Substitutions in a minibinder against a Pseudomonadota quinone methyltransferase

The target was demethylmenaquinone methyltransferase/2-methoxy-6-polyprenyl-1,4-benzoquinol methylase: MKAYYSARAPYYDAVYEQPERAADIAFLRDHLPARFSGRRVLEIACGTGYWSQHLAPACTGLVATDGLDAPLAFAKQRPGVDPACCLVADAYALPESLGQFEGAFAGLWLSHVPIARRGEFLCGLHRRLRPGARVLFIDNSEVQCRDYPICDTDADGNTYQMRPLRDGSQHRVLKNFPHESELRAMVQTFGAELVDYRSLDNFWIFEYQLPA

The starting design was a 94-residue minibinder: SDYLGSGFSAETLILLFMMLMQAYDFMAGGNGSEEVDDIIDEIEDLIDDAEDDYTEEFEERLRELLAELLDALRENGFRNESVQQYAKMFAKAQ

Here is the predicted structure of the unmutated complex.
Amino acid sequence: MKAYYSARAPYYDAVYEQPERAADIAFLRDHLPARFSGRRVLEIACGTGYWSQHLAPACTGLVATDGLDAPLAFAKQRPGVDPACCLVADAYALPESLGQFEGAFAGLWLSHVPIARRGEFLCGLHRRLRPGARVLFIDNSEVQCRDYPICDTDADGNTYQMRPLRDGSQHRVLKNFPHESELRAMVQTFGAELVDYRSLDNFWIFEYQLPA
Amino acid sequence: SDYLGSGFSAETLILLFMMLMQAYDFMAGGNGSEEVDDIIDEIEDLIDDAEDDYTEEFEERLRELLAELLDALRENGFRNESVQQYAKMFAKAQ
């Protein structure tokens, strides 16, 4: 199996178009832009720009980043997305040249961050954010485990799924399902304010603001 | 460009294929189309035969087969919002 097939499975838009998730997606399509209205926003792991197209019209500017170039070819063509603002960037080493932002968003990203690297990711992200910036993450609830059962746990507490690919091979994927208390603890050391957690049927939403 | 997907790299064309397969597998739910399945098999064979050596001939053939796949998906009723967007992006890649 080609490595890029395995690496790209989490970024495919089909996950957002399953009928049982339609109510959640409709809610998120309205909710997410409203939370970033009038803000300059940095998006992490934008993939094909599925959320970028919904965020960009509400933002004063959206910079959409992903670690891989291939999905950005699609993000650049999303309605309302500025192709010049779709950039390859390492989420763990965000360059200063990106500038400073009033908001940050990542969809279906945090669950794939190793527990041991959460601090590194958040610290680097917050360095790109202005005081009072709004940060919002969405990710799968543990309902997703019905499709892909957890097959392993490592010494740091990360969980793994074995996901089948079309060619009959399987791909081992790090996928965490943090509880609300874990998410709150994760951001407390940064002085996070207005911390909010909301559980939908298939996704959770976690939002906070950096100190003013 | 006069060629569909001409601005897409080989890696982007392969990603398009993967996204189309995922959408098709989801929509078909085990009730697929032999026409669509045959094109998918042909693309999979093309990619396997290339062994990561993505020549101009490979890219040209892959674009031809992706255009056939998009047509077959449409003709056999396998369309959703994403597939429609991918078709537009593929047609406009310059």

The site centred on a hydrophobic patch around target Y12 and F74, covered by binder helix 1. Binder helix 4 met a polar border including target D13, E17 and R78, while helices 1 and 2 shared target R166. Structures and binding changes alike were computed, not measured, with outcomes reflecting how a prediction model rated each variant's interface.

The first variant was A23→V/E44→P/Y86→L. Binder A23 had grazed target A14, E44 had formed a salt bridge with target R166, and Y86 had hydrogen-bonded to target D13. The predicted verdict was a large loss. No reliable complex emerged. Proline may have disrupted helix 2, and leucine lacks tyrosine's hydrogen-bonding hydroxyl.

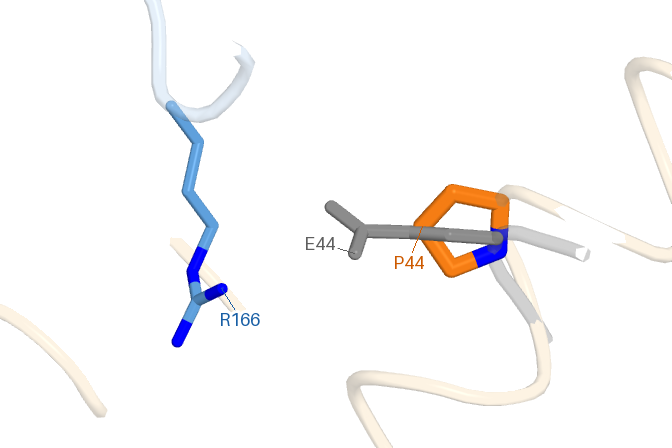
E44→P overlaid on the earlier pose near target R166, with the old side chain gray, the new orange and target residues blue. Each close-up shows one of several predicted models, with close polar atoms joined by dashes; the description keeps to bonds found in a majority of the models.

In E11→D/A23→S/I47→V, the original residues had only brushed target A70, A14 and Y4, respectively. Predicted binding improved, and this became the running best. Binder D11 now lay against target Y5, while S23 and V47 skimmed target E17 and M1. Contacts with target Y4 faded, so the gain may have reflected a resettled interface rather than any single side chain.

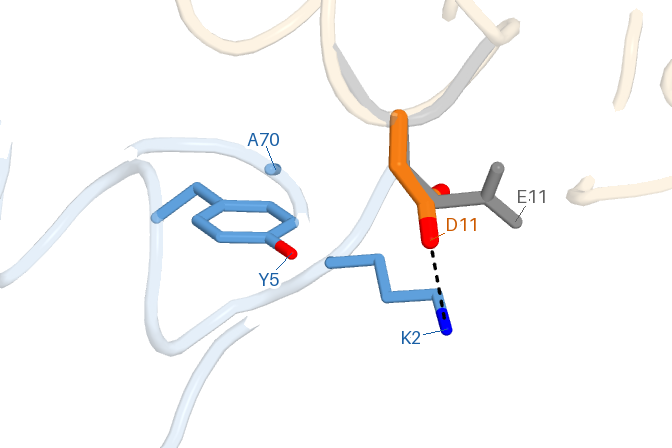
E11→D with target K2, Y5 and A70.

Next came M19→I/F26→I/S82→T. Binder M19 had nestled among target Y12, T48 and F74, F26 had covered target E17, Q18 and P19, and S82 had hydrogen-bonded to target E17 through both backbone and side chain. The change seemed to hurt greatly in the prediction, leaving the binder without a dependable placement. All three new side chains branch close to the backbone, which may have hindered packing or hydrogen bonding.

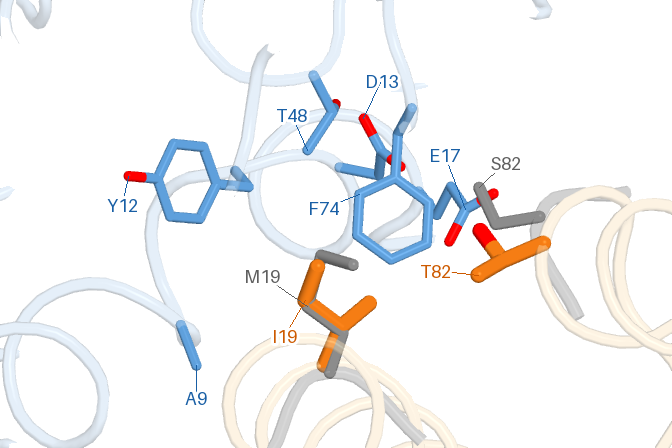
M19→I/S82→T overlaid on the earlier pose, with target Y12, D13, E17, T48 and F74.

M21→A/I40→L/N76→H altered two neighbours of target R166: binder M21 had rested on it and I40 had grazed it. N76, in binder helix 3, had no lasting contact. For predicted binding, the combination was neutral and was not kept. L40 leaned on the arginine as A21 withdrew, so one contact may have replaced the other.

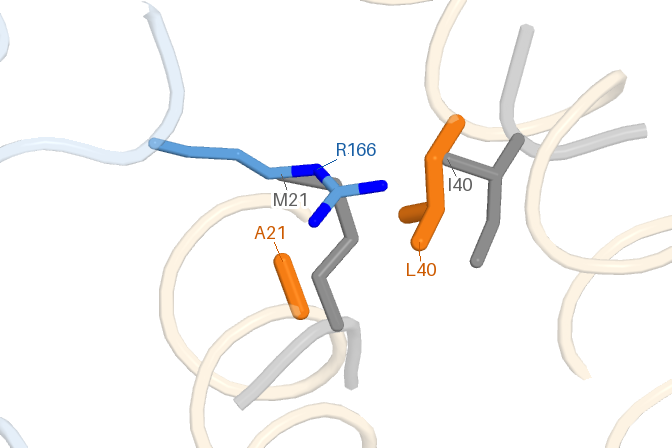
M21→A/I40→L with target R166.

M21→A/Q22→E/F26→I lay wholly in helix 1, where M21 had touched target R166, Q22 target P10 and A14, and F26 target E17 through P19. The computed verdict was neutral, and the running best stood. A21 still reached target R166, E22 and I26 met target A14, and binder S23 gained a hydrogen bond to target E17 as S82 lost its backbone bond there. Long or aromatic side chains appeared dispensable at positions 21 and 26.

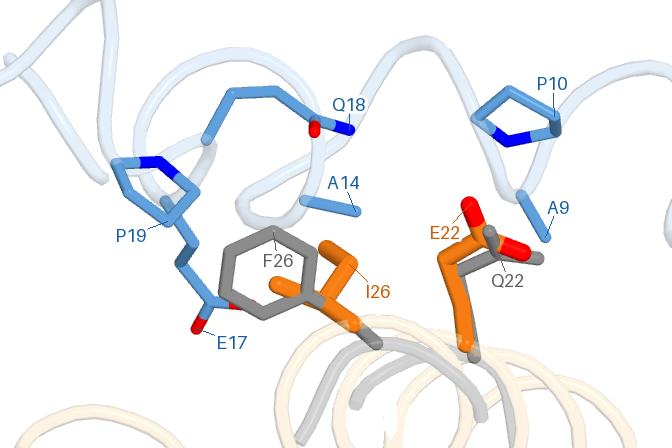
Q22→E/F26→I with target P10, A14, E17, Q18 and P19.

M21→Y/D25→E/Y86→N replaced two partners of target R166, the nonpolar M21 and salt-bridging D25, and the tyrosine bonded to target D13. Modelled binding worsened sharply, with no trustworthy pose. Asparagine was probably too short to stand in for Y86, although crowding by the new Y21 was also possible.

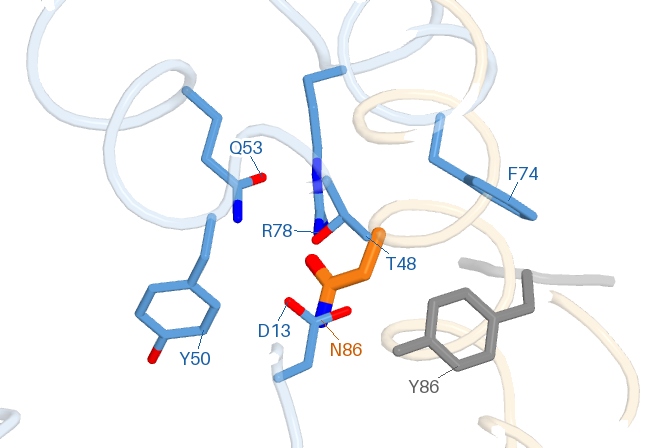
Y86→N overlaid on the earlier pose, with target D13, Q53, F74 and R78.

D2→K/G7→K/I40→L changed two loop residues without steady target contacts and the isoleucine at the fringe of target R166. The change seemed to help in the model and was carried forward as the running best. L40 settled against target R166, while neither lysine engaged the target. Because I40→L had also appeared in a neutral variant, its share was uncertain; the lysines might have acted through overall charge or loop shape.

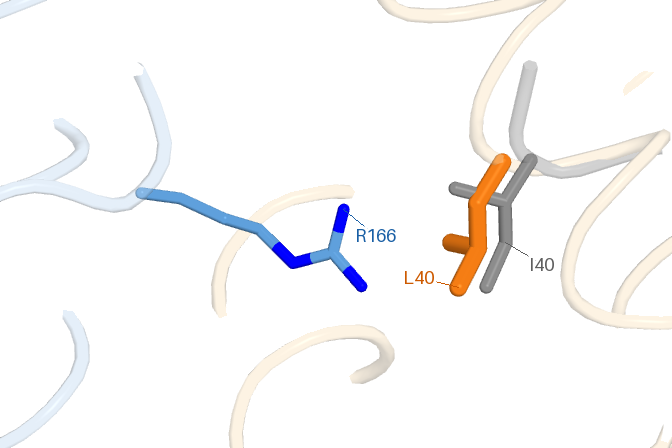
I40→L with target R166.

In M19→I/Q22→E/F26→I, binder M19 had spanned target Y12, T48 and F74, Q22 had met target A9 and P10, and F26 target A14. The set was neutral for predicted binding and was not adopted. I19 retained only target F74, E22 kept both partners, and I26 added target Q18. Tolerance of both isoleucines pointed to S82→T as the likely liability earlier, though the backgrounds differed.

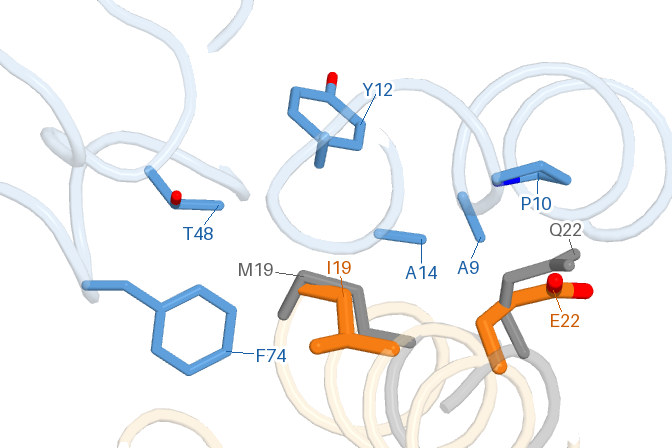
M19→I/Q22→E with target A9, P10, Y12, T48 and F74.

Y3→N/D11→Y/M21→E followed. Binder Y3 had lain across target K76 and P83, D11 had lightly touched target Y5 and A70, and M21 had contacted target R166. The predicted verdict was a loss. E21 formed a salt bridge with target R166, but Y11 stayed marginal and N3 lost contact. Removing the loop's aromatic ring may have outweighed the new charge pair.

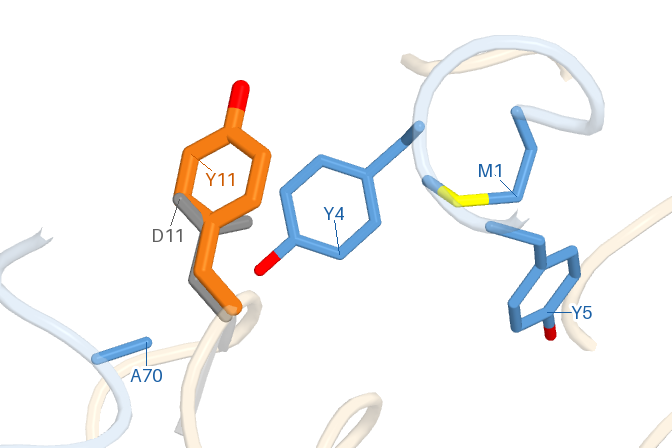
D11→Y with target M1, Y4, Y5 and A70.

In T12→V/Q22→E/Y86→N, binder T12 had sat on target A73 and F74, Q22 on target A9 and P10, and Y86 on target D13 and F74. Computed binding worsened greatly. V12 added target A70 and E22 kept target P10, but N86 scarcely reached either partner and made no hydrogen bond. With Q22→E tolerated twice before, the missing tyrosine was the likeliest cause.

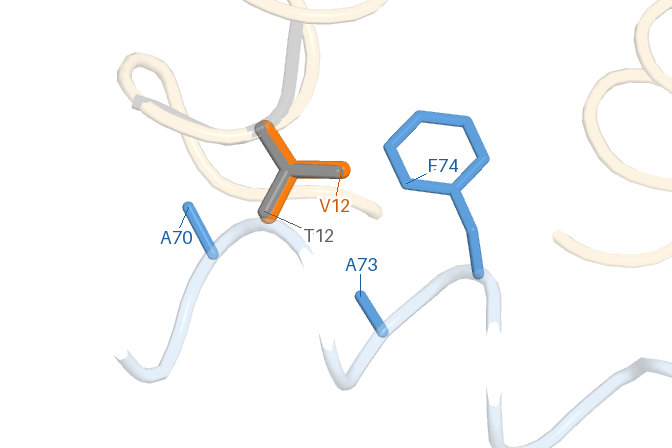
T12→V with target A70, A73 and F74.

D11→E/Y86→F/M89→E changed the peripheral binder D11, the tyrosine bonded to target D13, and a methionine lying against target F74, Q77 and R78. The change seemed to hurt predicted binding severely, and no credible complex was obtained. Phenylalanine kept the ring without the hydroxyl, while glutamate brought charge to a partly nonpolar surface; either could have been responsible.

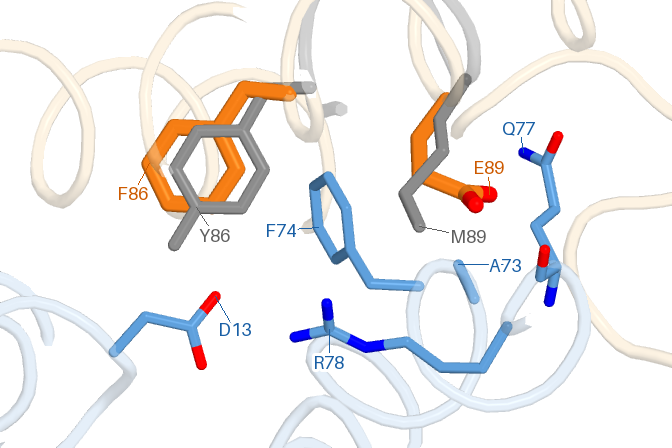
Y86→F/M89→E overlaid on the earlier pose, with target D13, F74, Q77 and R78.

In L16→V/Q85→D/K92→F, binder L16 had pressed on target F74, Q85 had hydrogen-bonded to target R78, and K92 had brushed target Q77. For modelled binding, the combination was highly detrimental. V16 still met target F74, but binder T12 and L15 lost it, and F92 remained peripheral. D85 lost the hydrogen bond despite its complementary charge, suggesting that reach mattered there.

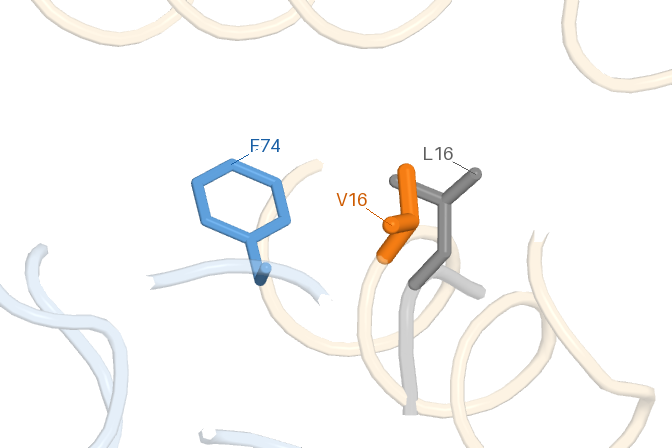
L16→V with target F74.

L16→Q/F26→S/E44→D replaced residues that had contacted target F74, A14 and, faintly, R166. The computed verdict was a large loss. Q16 stayed on target F74, S26 only skimmed target Q18, and D44 formed a salt bridge with target K2 and hydrogen bonds to target Y4 and Y5. These bonds apparently could not offset placing polar groups at formerly hydrophobic contacts.

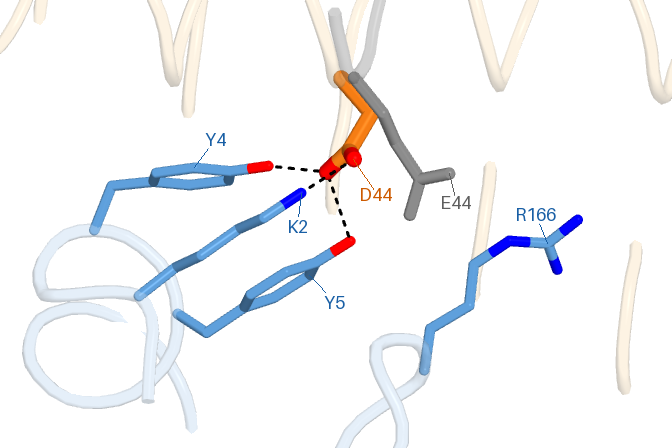
E44→D with target K2, Y4, Y5 and R166.

In Y3→F/M21→A/D48→E, binder Y3 had covered target K76 and P83, M21 had met target R166, and D48 had paired with target K2. Predicted binding held, leaving the running best unchanged. F3 and A21 made only glancing contacts, and E48 traded the salt bridge for contact with target M1, suggesting that these edge interactions were adjustable.

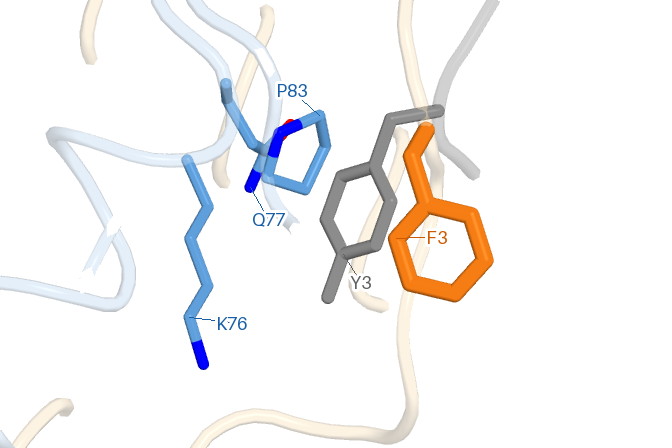
Y3→F with target K76, Q77 and P83.

In D11→R/D25→E/D52→P, binder D11 had grazed target Y5 and A70, D25 had paired with target R166, and the loop residue D52 had brushed target M1 and K2. The change seemed to do little in the prediction and was not kept. R11 reached target M1, P52 made no stable contact, and E25 preserved the salt bridge, where charge probably mattered more than length.

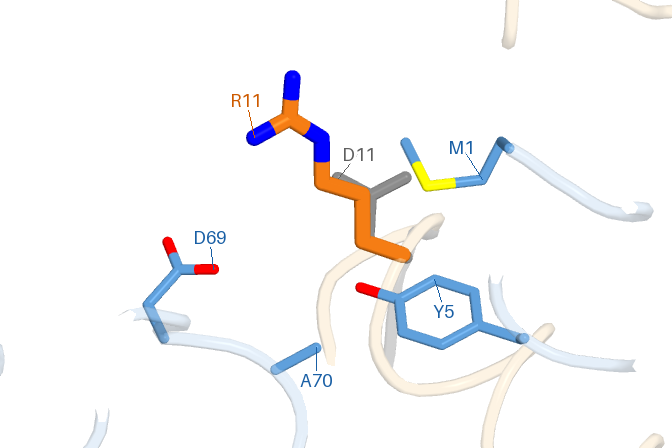
D11→R with target M1, Y5, D69 and A70.

The best design overall, predicted to bind better than the start, carried D2→K/G7→K/E11→D/A23→S/I40→L/I47→V: SKYLGSKFSADTLILLFMMLMQSYDFMAGGNGSEEVDDILDEIEDLVDDAEDDYTEEFEERLRELLAELLDALRENGFRNESVQQYAKMFAKAQ

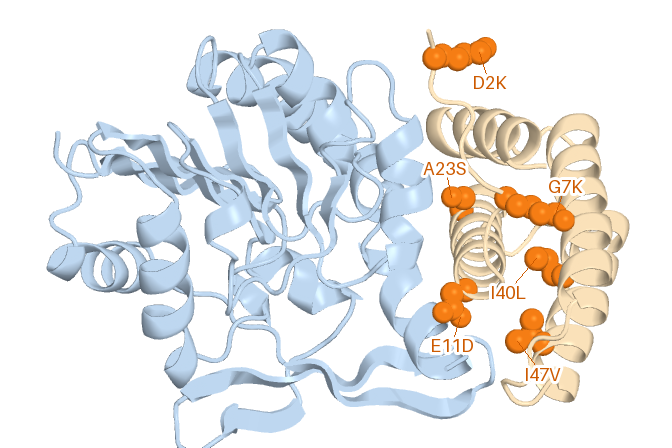
The final complex, with the target pale blue, the binder pale orange and side chains differing from the start as orange spheres.

The predictions favored a largely nonpolar binder face of F8, T12, L15, L16 and M19 over the target F74 patch. Beside it, they favored S82 bonding to target E17, a glutamine at 85 reaching target R78, a tyrosine at 86 offering both ring and hydroxyl to target D13, and a flexible, nonpolar M89. Target R166 was best met by an acid at binder position 25 and aliphatic packing from position 40. An aromatic residue seemed useful at binder position 3, whereas 11, 21, 22 and 26 accepted some variety.

Every variant replacing binder Y86 or L16 was predicted to bind far worse, as were those containing S82→T, Q85→D, M89→E or a helical proline at 44. Since substitutions always came in groups, these cautions remained inferences, with the strongest case for keeping Y86.